The target is a type II toxin-antitoxin system death-on-curing family toxin from Streptococcus constellatus.

Target sequence: MTVYMTESYIALLNKKVIGRYSPKEEIRIISPSALNMIVNLPEQYVFGKPLYPTIFDRVAIFYIQLVKKYVFANANKRIAYLALVNFLWLNGYRFSVENKDAEDRTVNIAVQPLTDALLKECKDWIEQHCQRY

Starting minibinder sequence: MSKEEKEKRIEENLKELIKELDKLAPEEKKEVLEKIEKLKKGKATNEEILEVFRILEGHAEALFYFVELFFDYLN

Every structure and effect on binding described here is computed, so each is a plausible estimate and none is a measurement.

## E61D and E68L

What happens when the binder's fourth helix takes E61D and E68L? Computed binding drops sharply, and the variant has no reliable placement on the target. In the starting design, E61 lies against the target's L12 and E68 forms a salt bridge with its R20. Aspartate has less reach and leucine has no charge, so either could be responsible. The starting design remains the running best.

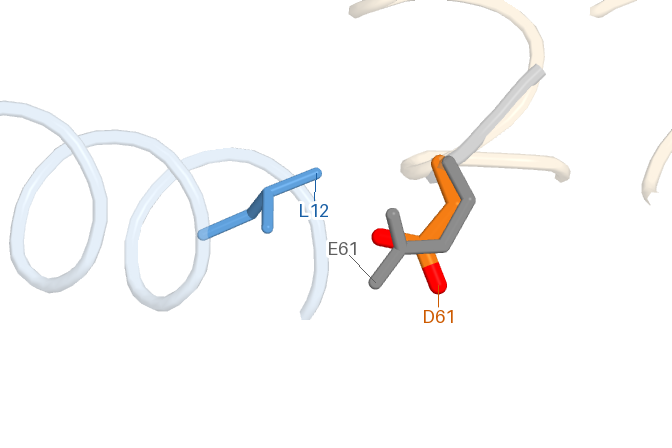
E61D beside the target's L12, overlaid on the earlier pose, with the old side chain gray, the new one orange and target residues blue. Each close-up shows one of several predicted models, with close polar atoms joined by dashes; only those that persist from model to model count as bonds in the text.

## A60L and L74F

How does helix 4 respond to A60L and L74F? The modelled interaction gets much weaker, and its geometry becomes uncertain. A60 sits against the target's helical S8 and Y9, while L74 touches the target's W89. Both replacements add bulk, which may crowd an already close fit.

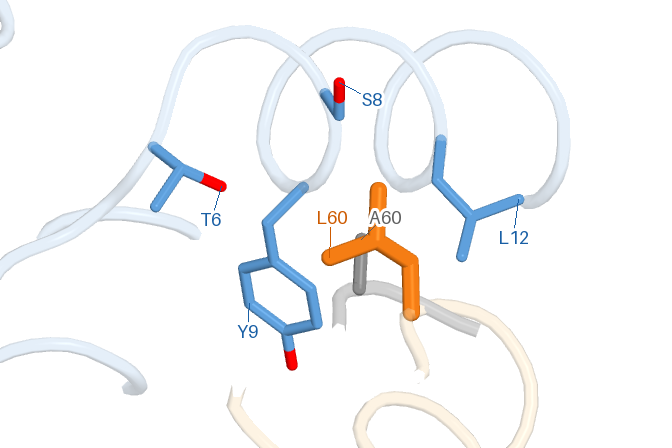
A60L with target residues T6, S8, Y9 and L12.

## N46H and E57R

What do N46H and E57R do in the binder's third helix? The variant underperforms in silico. Like N46, H46 rests on the target's Y133 and hydrogen-bonds to its backbone. R57 preserves the glutamate's contact with the target's V3 and its hydrogen bond to the Y4 backbone, and also settles against Y4 and T6. With nothing visibly lost, the contacts leave the decline unexplained.

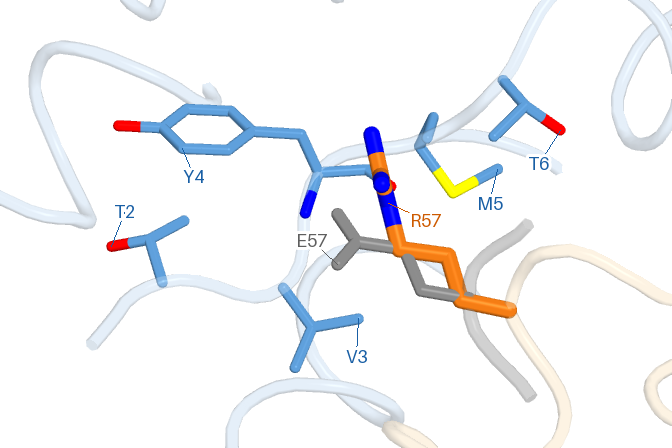
E57R with the target's stretch from T2 to T6.

## F64H and F71L

Where do F64H and F71L take the design? Computed binding falls steeply, with no dependable complex. F64 covers the target's helical L12, L13 and K16, and F71 leans on the target's W89. Histidine is smaller and more polar, and leucine lacks a flat ring, so both patches probably lose nonpolar cover.

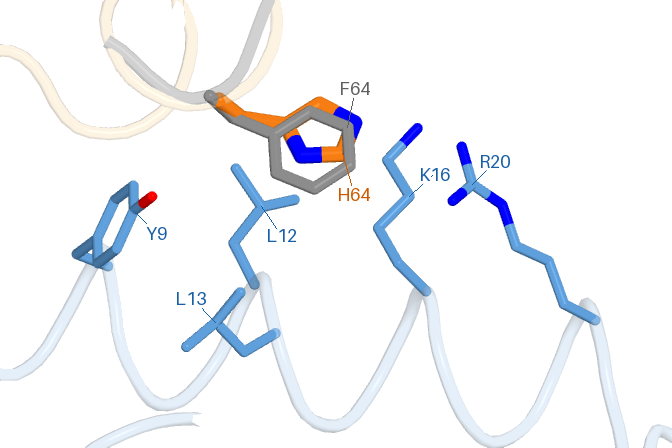
F64H overlaid on the earlier pose, near the target's Y9, L12, L13, K16 and R20.

## F64E and E68W

What if F64E and E68W trade the places of a ring and an acid on helix 4? The variant badly underperforms in silico and finds no convincing pose. The swap would put a charge against the target's L12 and L13 and remove the acidic partner of its R20. Similar overall composition seems to count for little when each group faces a different neighbor.

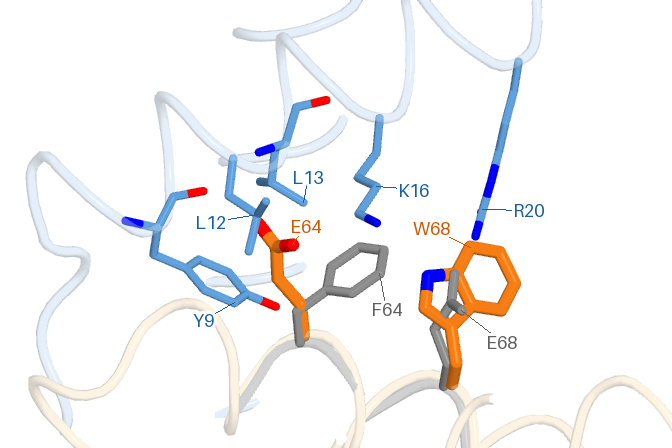
F64E and E68W overlaid on the earlier pose, near the target's Y9, L12, L13, K16 and R20.

## E57L and L63G

How do E57L and L63G fare together? The modelled interaction weakens greatly, and the binder's position is unresolved. Leucine cannot make a side-chain hydrogen bond to the target's Y4 backbone as glutamate can. L63 nestles against the target's Y9 and L90, where glycine would leave a gap and could also loosen helix 4.

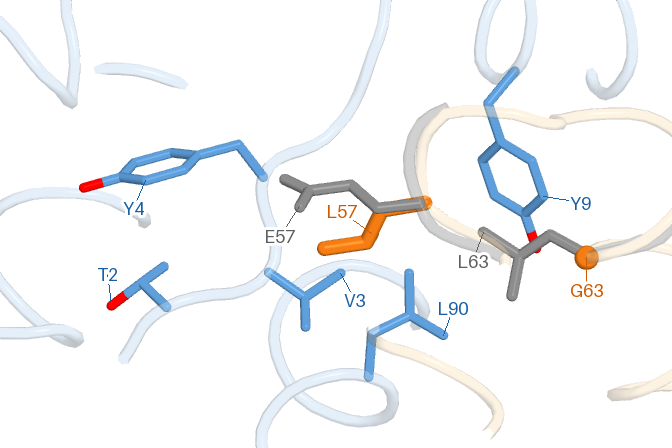
E57L and L63G overlaid on the earlier pose, with the target's T2, V3, Y4, Y9 and L90.

## R54W and L63Y

What comes of adding aromatic rings through R54W and L63Y? Computed binding goes far down, without a trustworthy structure. The flexible R54 lies along M1 and V3 at the target's N terminus, and a rigid tryptophan may not follow that surface. Tyrosine may likewise be too large or polar for the spot by the target's Y9 and L90.

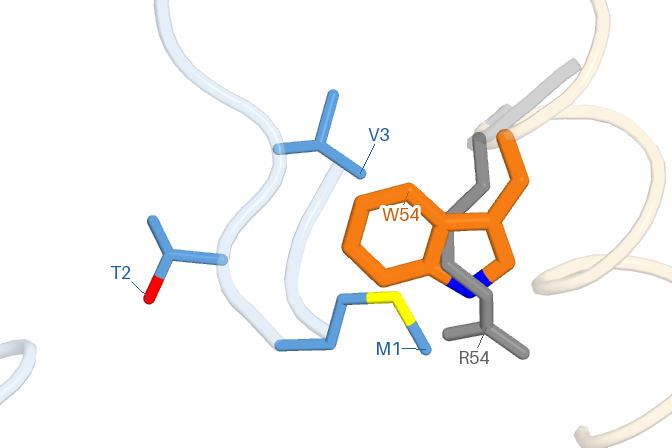
R54W overlaid on the earlier pose, beside the target's M1, T2 and V3.

## L63R and F71E

What is the effect of L63R and F71E? In silico, the variant underperforms by a wide margin. R63 still touches the target's Y9 and L90, and E71 still touches its W89, but charged groups now face these largely nonpolar residues, probably at a cost in lost hydration.

The interface also shifts. The binder's E57 lets go of the target's V3 and Y4, and A60 leaves S8. The binder's I49 meets Y133 and its E61 forms a salt bridge with K16, evidently without making up the difference.

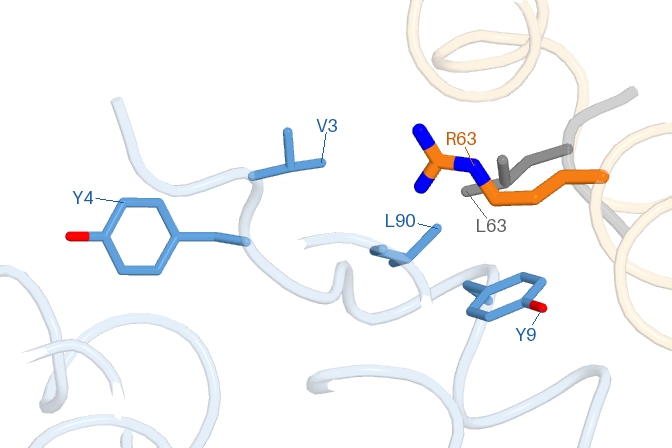
L63R with target residues V3, Y4, Y9 and L90.

## L50M and R54L

How does helix 3 take L50M and R54L? The modelled interaction becomes far weaker, and no clear docking emerges. L50 rests against the target's N91, and R54 against its M1 and V3. Both replacements are hydrophobic, so that property alone seems insufficient here, although the two effects cannot be separated.

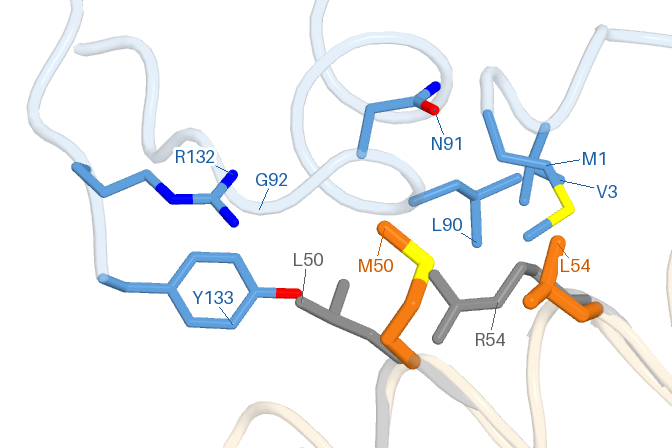
L50M and R54L overlaid on the earlier pose, with the target's M1, V3, L90, N91, G92, R132 and Y133.

## F70Y and L74E

What follows from F70Y and L74E, near the end of helix 4? Computed binding declines heavily, leaving the pose in doubt. Both original side chains press against the target's W89. The added hydroxyl may lack room or a partner, or the negative charge may suit this neighborhood poorly.

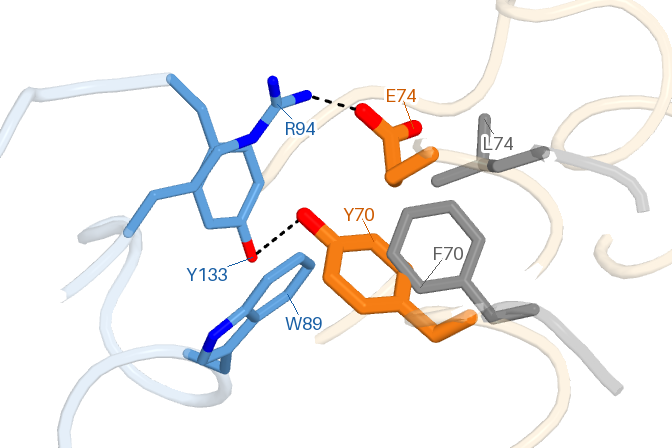
F70Y and L74E with the target's W89, R94 and Y133.

## N46S and F64Y

What do N46S and F64Y bring? Computed binding stays about level, and the running best is unchanged. S46 still touches the target's Y133 and hydrogen-bonds to its backbone. Y64 keeps a ring over the target's L12, L13 and K16 and adds a hydrogen bond to R20. Read alongside F64H and F64E, this suggests that a six-membered aromatic ring suits the patch, while the extra bond brings no evident net gain.

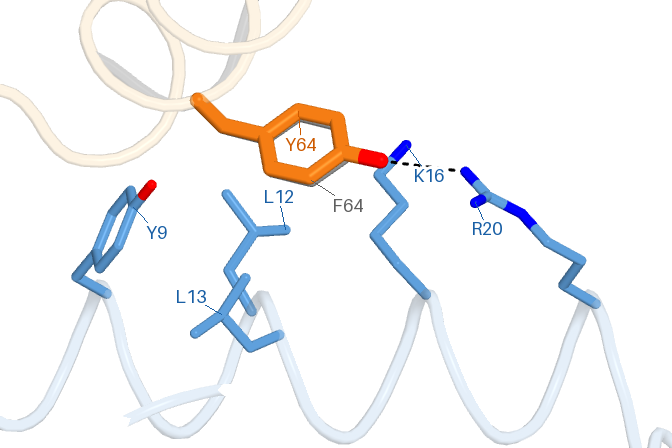
F64Y with target residues Y9, L12, L13, K16 and R20.

## N46D and L63V

How much do the modest-looking N46D and L63V matter? The variant greatly underperforms in silico and has no credible placement. Aspartate loses the amide that can donate a hydrogen bond to the target's Y133 backbone, and brings negative charge near the target's C terminus. Valine is shorter than leucine and less suited to helices, so it may fit poorly against the target's Y9 and L90.

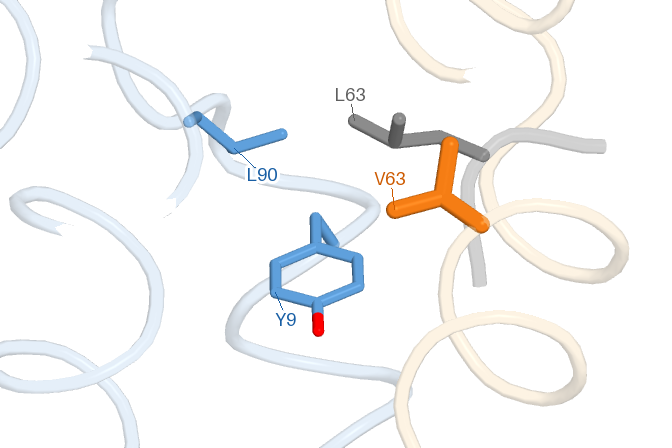
L63V beside the target's Y9 and L90.

## F53M and V67S

What results from F53M in helix 3 and V67S in helix 4? The modelled interaction gets weaker. M53 keeps the phenylalanine's contacts with the target's W89 and L90. V67 only grazes the target's Y9, N86, W89 and L90, whereas S67 sits against W89.

Elsewhere, the binder's I49 reaches Y133, L63 reaches W89 and E61 pairs with K16, while its L50 leaves N91 and E57 leaves V3 and Y4. Reduced nonpolar bulk in the middle of the interface may let the binder settle less favorably.

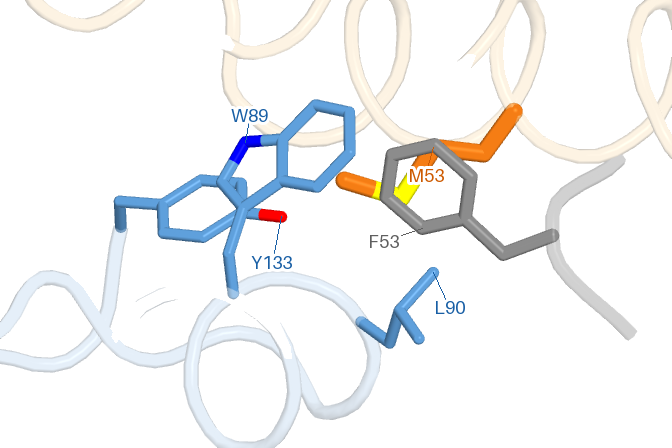
F53M with target residues W89, L90 and Y133.

## F53M and E68T

How does F53M behave when paired with E68T? Computed binding goes down a long way, and the arrangement of the complex is uncertain. Besides losing a ring against the target's W89 and L90, the binder gives up its salt bridge to R20. F53M retains a pose alongside V67S, which casts suspicion on the short, neutral threonine, though neither pairing isolates a mutation.

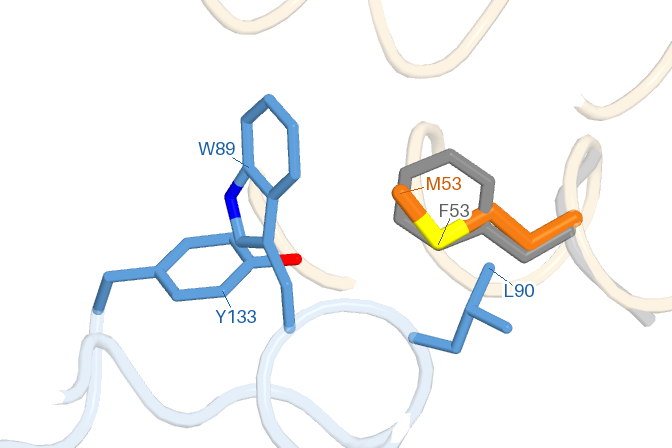
F53M, from the variant with E68T, near the target's W89, L90 and Y133.

## S2T and F71W

What changes with S2T and F71W? The variant outperforms the running best in silico and takes its place, so both mutations carry forward. Position 2 lies in a binder loop and has no lasting target contact as either residue. W71, like F71, lies against the target's W89. Its broader ring plausibly covers that tryptophan better, consistent with the poor showing of variants with leucine or glutamate here, but a contribution from S2T cannot be excluded.

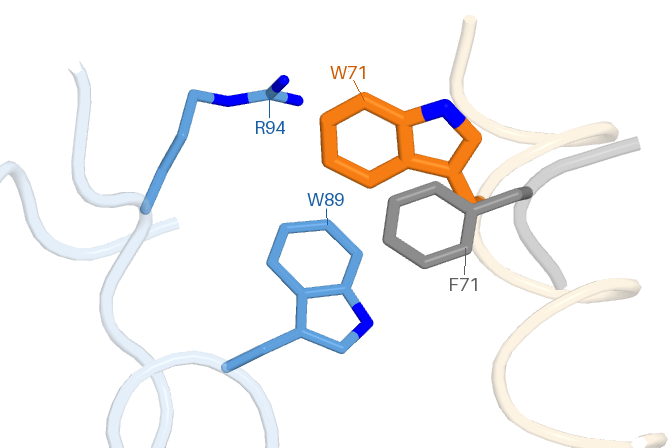
F71W beside the target's W89 and R94.

## E57A and L74R

What do E57A and L74R do to the new running best? The modelled interaction gets stronger, and this variant becomes the running best. A57 gives up the hydrogen bond to the target's Y4 backbone and only brushes V3 and T6. R74 no longer rests on the target's W89 and just skims Y133. The binder's Y65 also loses a hydrogen bond to the target's K16.

These thinner contacts do not explain the gain. Alanine and arginine both favor helices, and a small side chain at 57 might ease the fit, but these are conjectures.

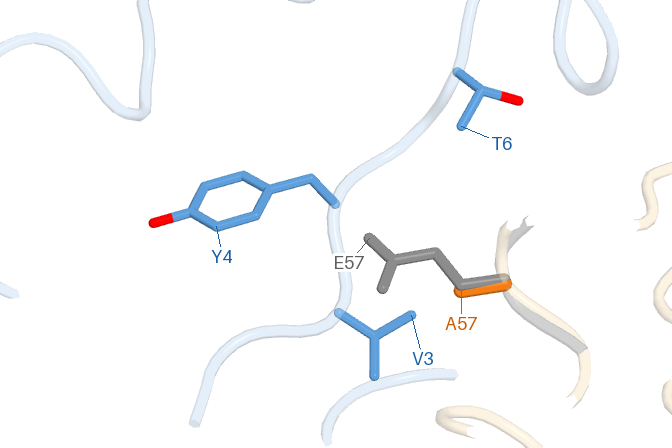
E57A with target residues V3, Y4 and T6.

## L63A and W71M

How does the design respond to L63A and W71M? Computed binding plunges, and no reliable pose remains. Alanine would leave space beside the target's Y9 and L90, and methionine cannot offer its W89 a broad, flat face. Either loss could account for the result, and neither mutation is kept.

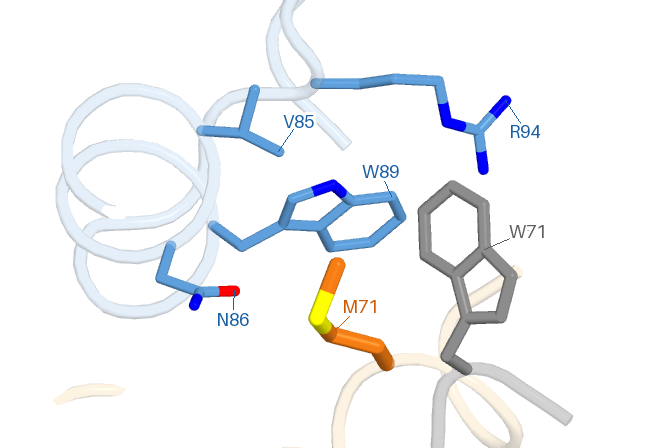
W71M with target residues V85, N86, W89 and R94.

## The resulting design

The best design overall carries S2T, E57A, F71W and L74R. It far outperforms the starting design in silico, and its interface is predicted with confidence.

Final sequence: MTKEEKEKRIEENLKELIKELDKLAPEEKKEVLEKIEKLKKGKATNEEILEVFRILAGHAEALFYFVELFWDYRN

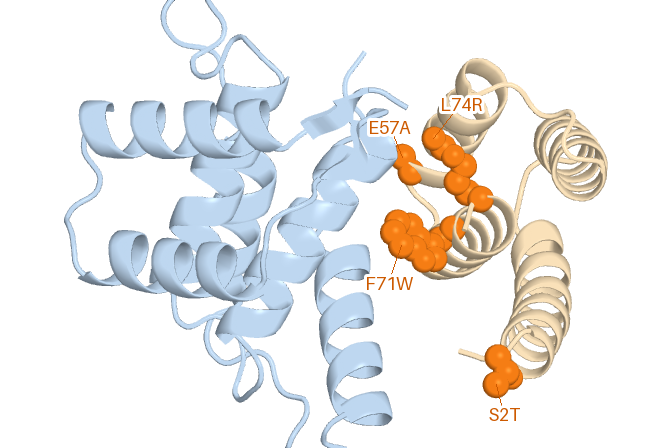
The whole final complex, with the target pale blue, the binder pale orange and side chains that differ from the start as orange spheres.

## What the target asks of a binder

The predictions favor a nonpolar center built on binder helices 3 and 4. The target's W89 is met by the aromatic F53, F70 and W71, with F53 also touching L90 and F70 also touching Y133. The binder's L63 fits against Y9 and L90, and every variant that makes it smaller, larger or charged fares much worse. Position 64 suits phenylalanine, or apparently tyrosine, over the target's L12, L13 and K16, while the small A60 sits against S8 and Y9.

Around this center, the predictions favor keeping the binder's E68 paired with the target's R20, E61 against L12, and L50 against N91 and G92. Position 46 appears to suit a neutral hydrogen-bonding residue, asparagine or serine, at the Y133 backbone. Alanine at 57 and arginine at 74 do well together despite little contact. In the final model, the binder's N75 also hydrogen-bonds to the target's R94, and its R9 lies near the like-charged R20, a possible but untested liability.

The patterns to avoid are charge at binder positions 63, 64 and 71, loss of the rings facing W89, added bulk at 60, hydrophobic replacements for R54, and removal of the acid at 68. Since every variant carries paired mutations, these preferences are inferences, best supported where several variants agree.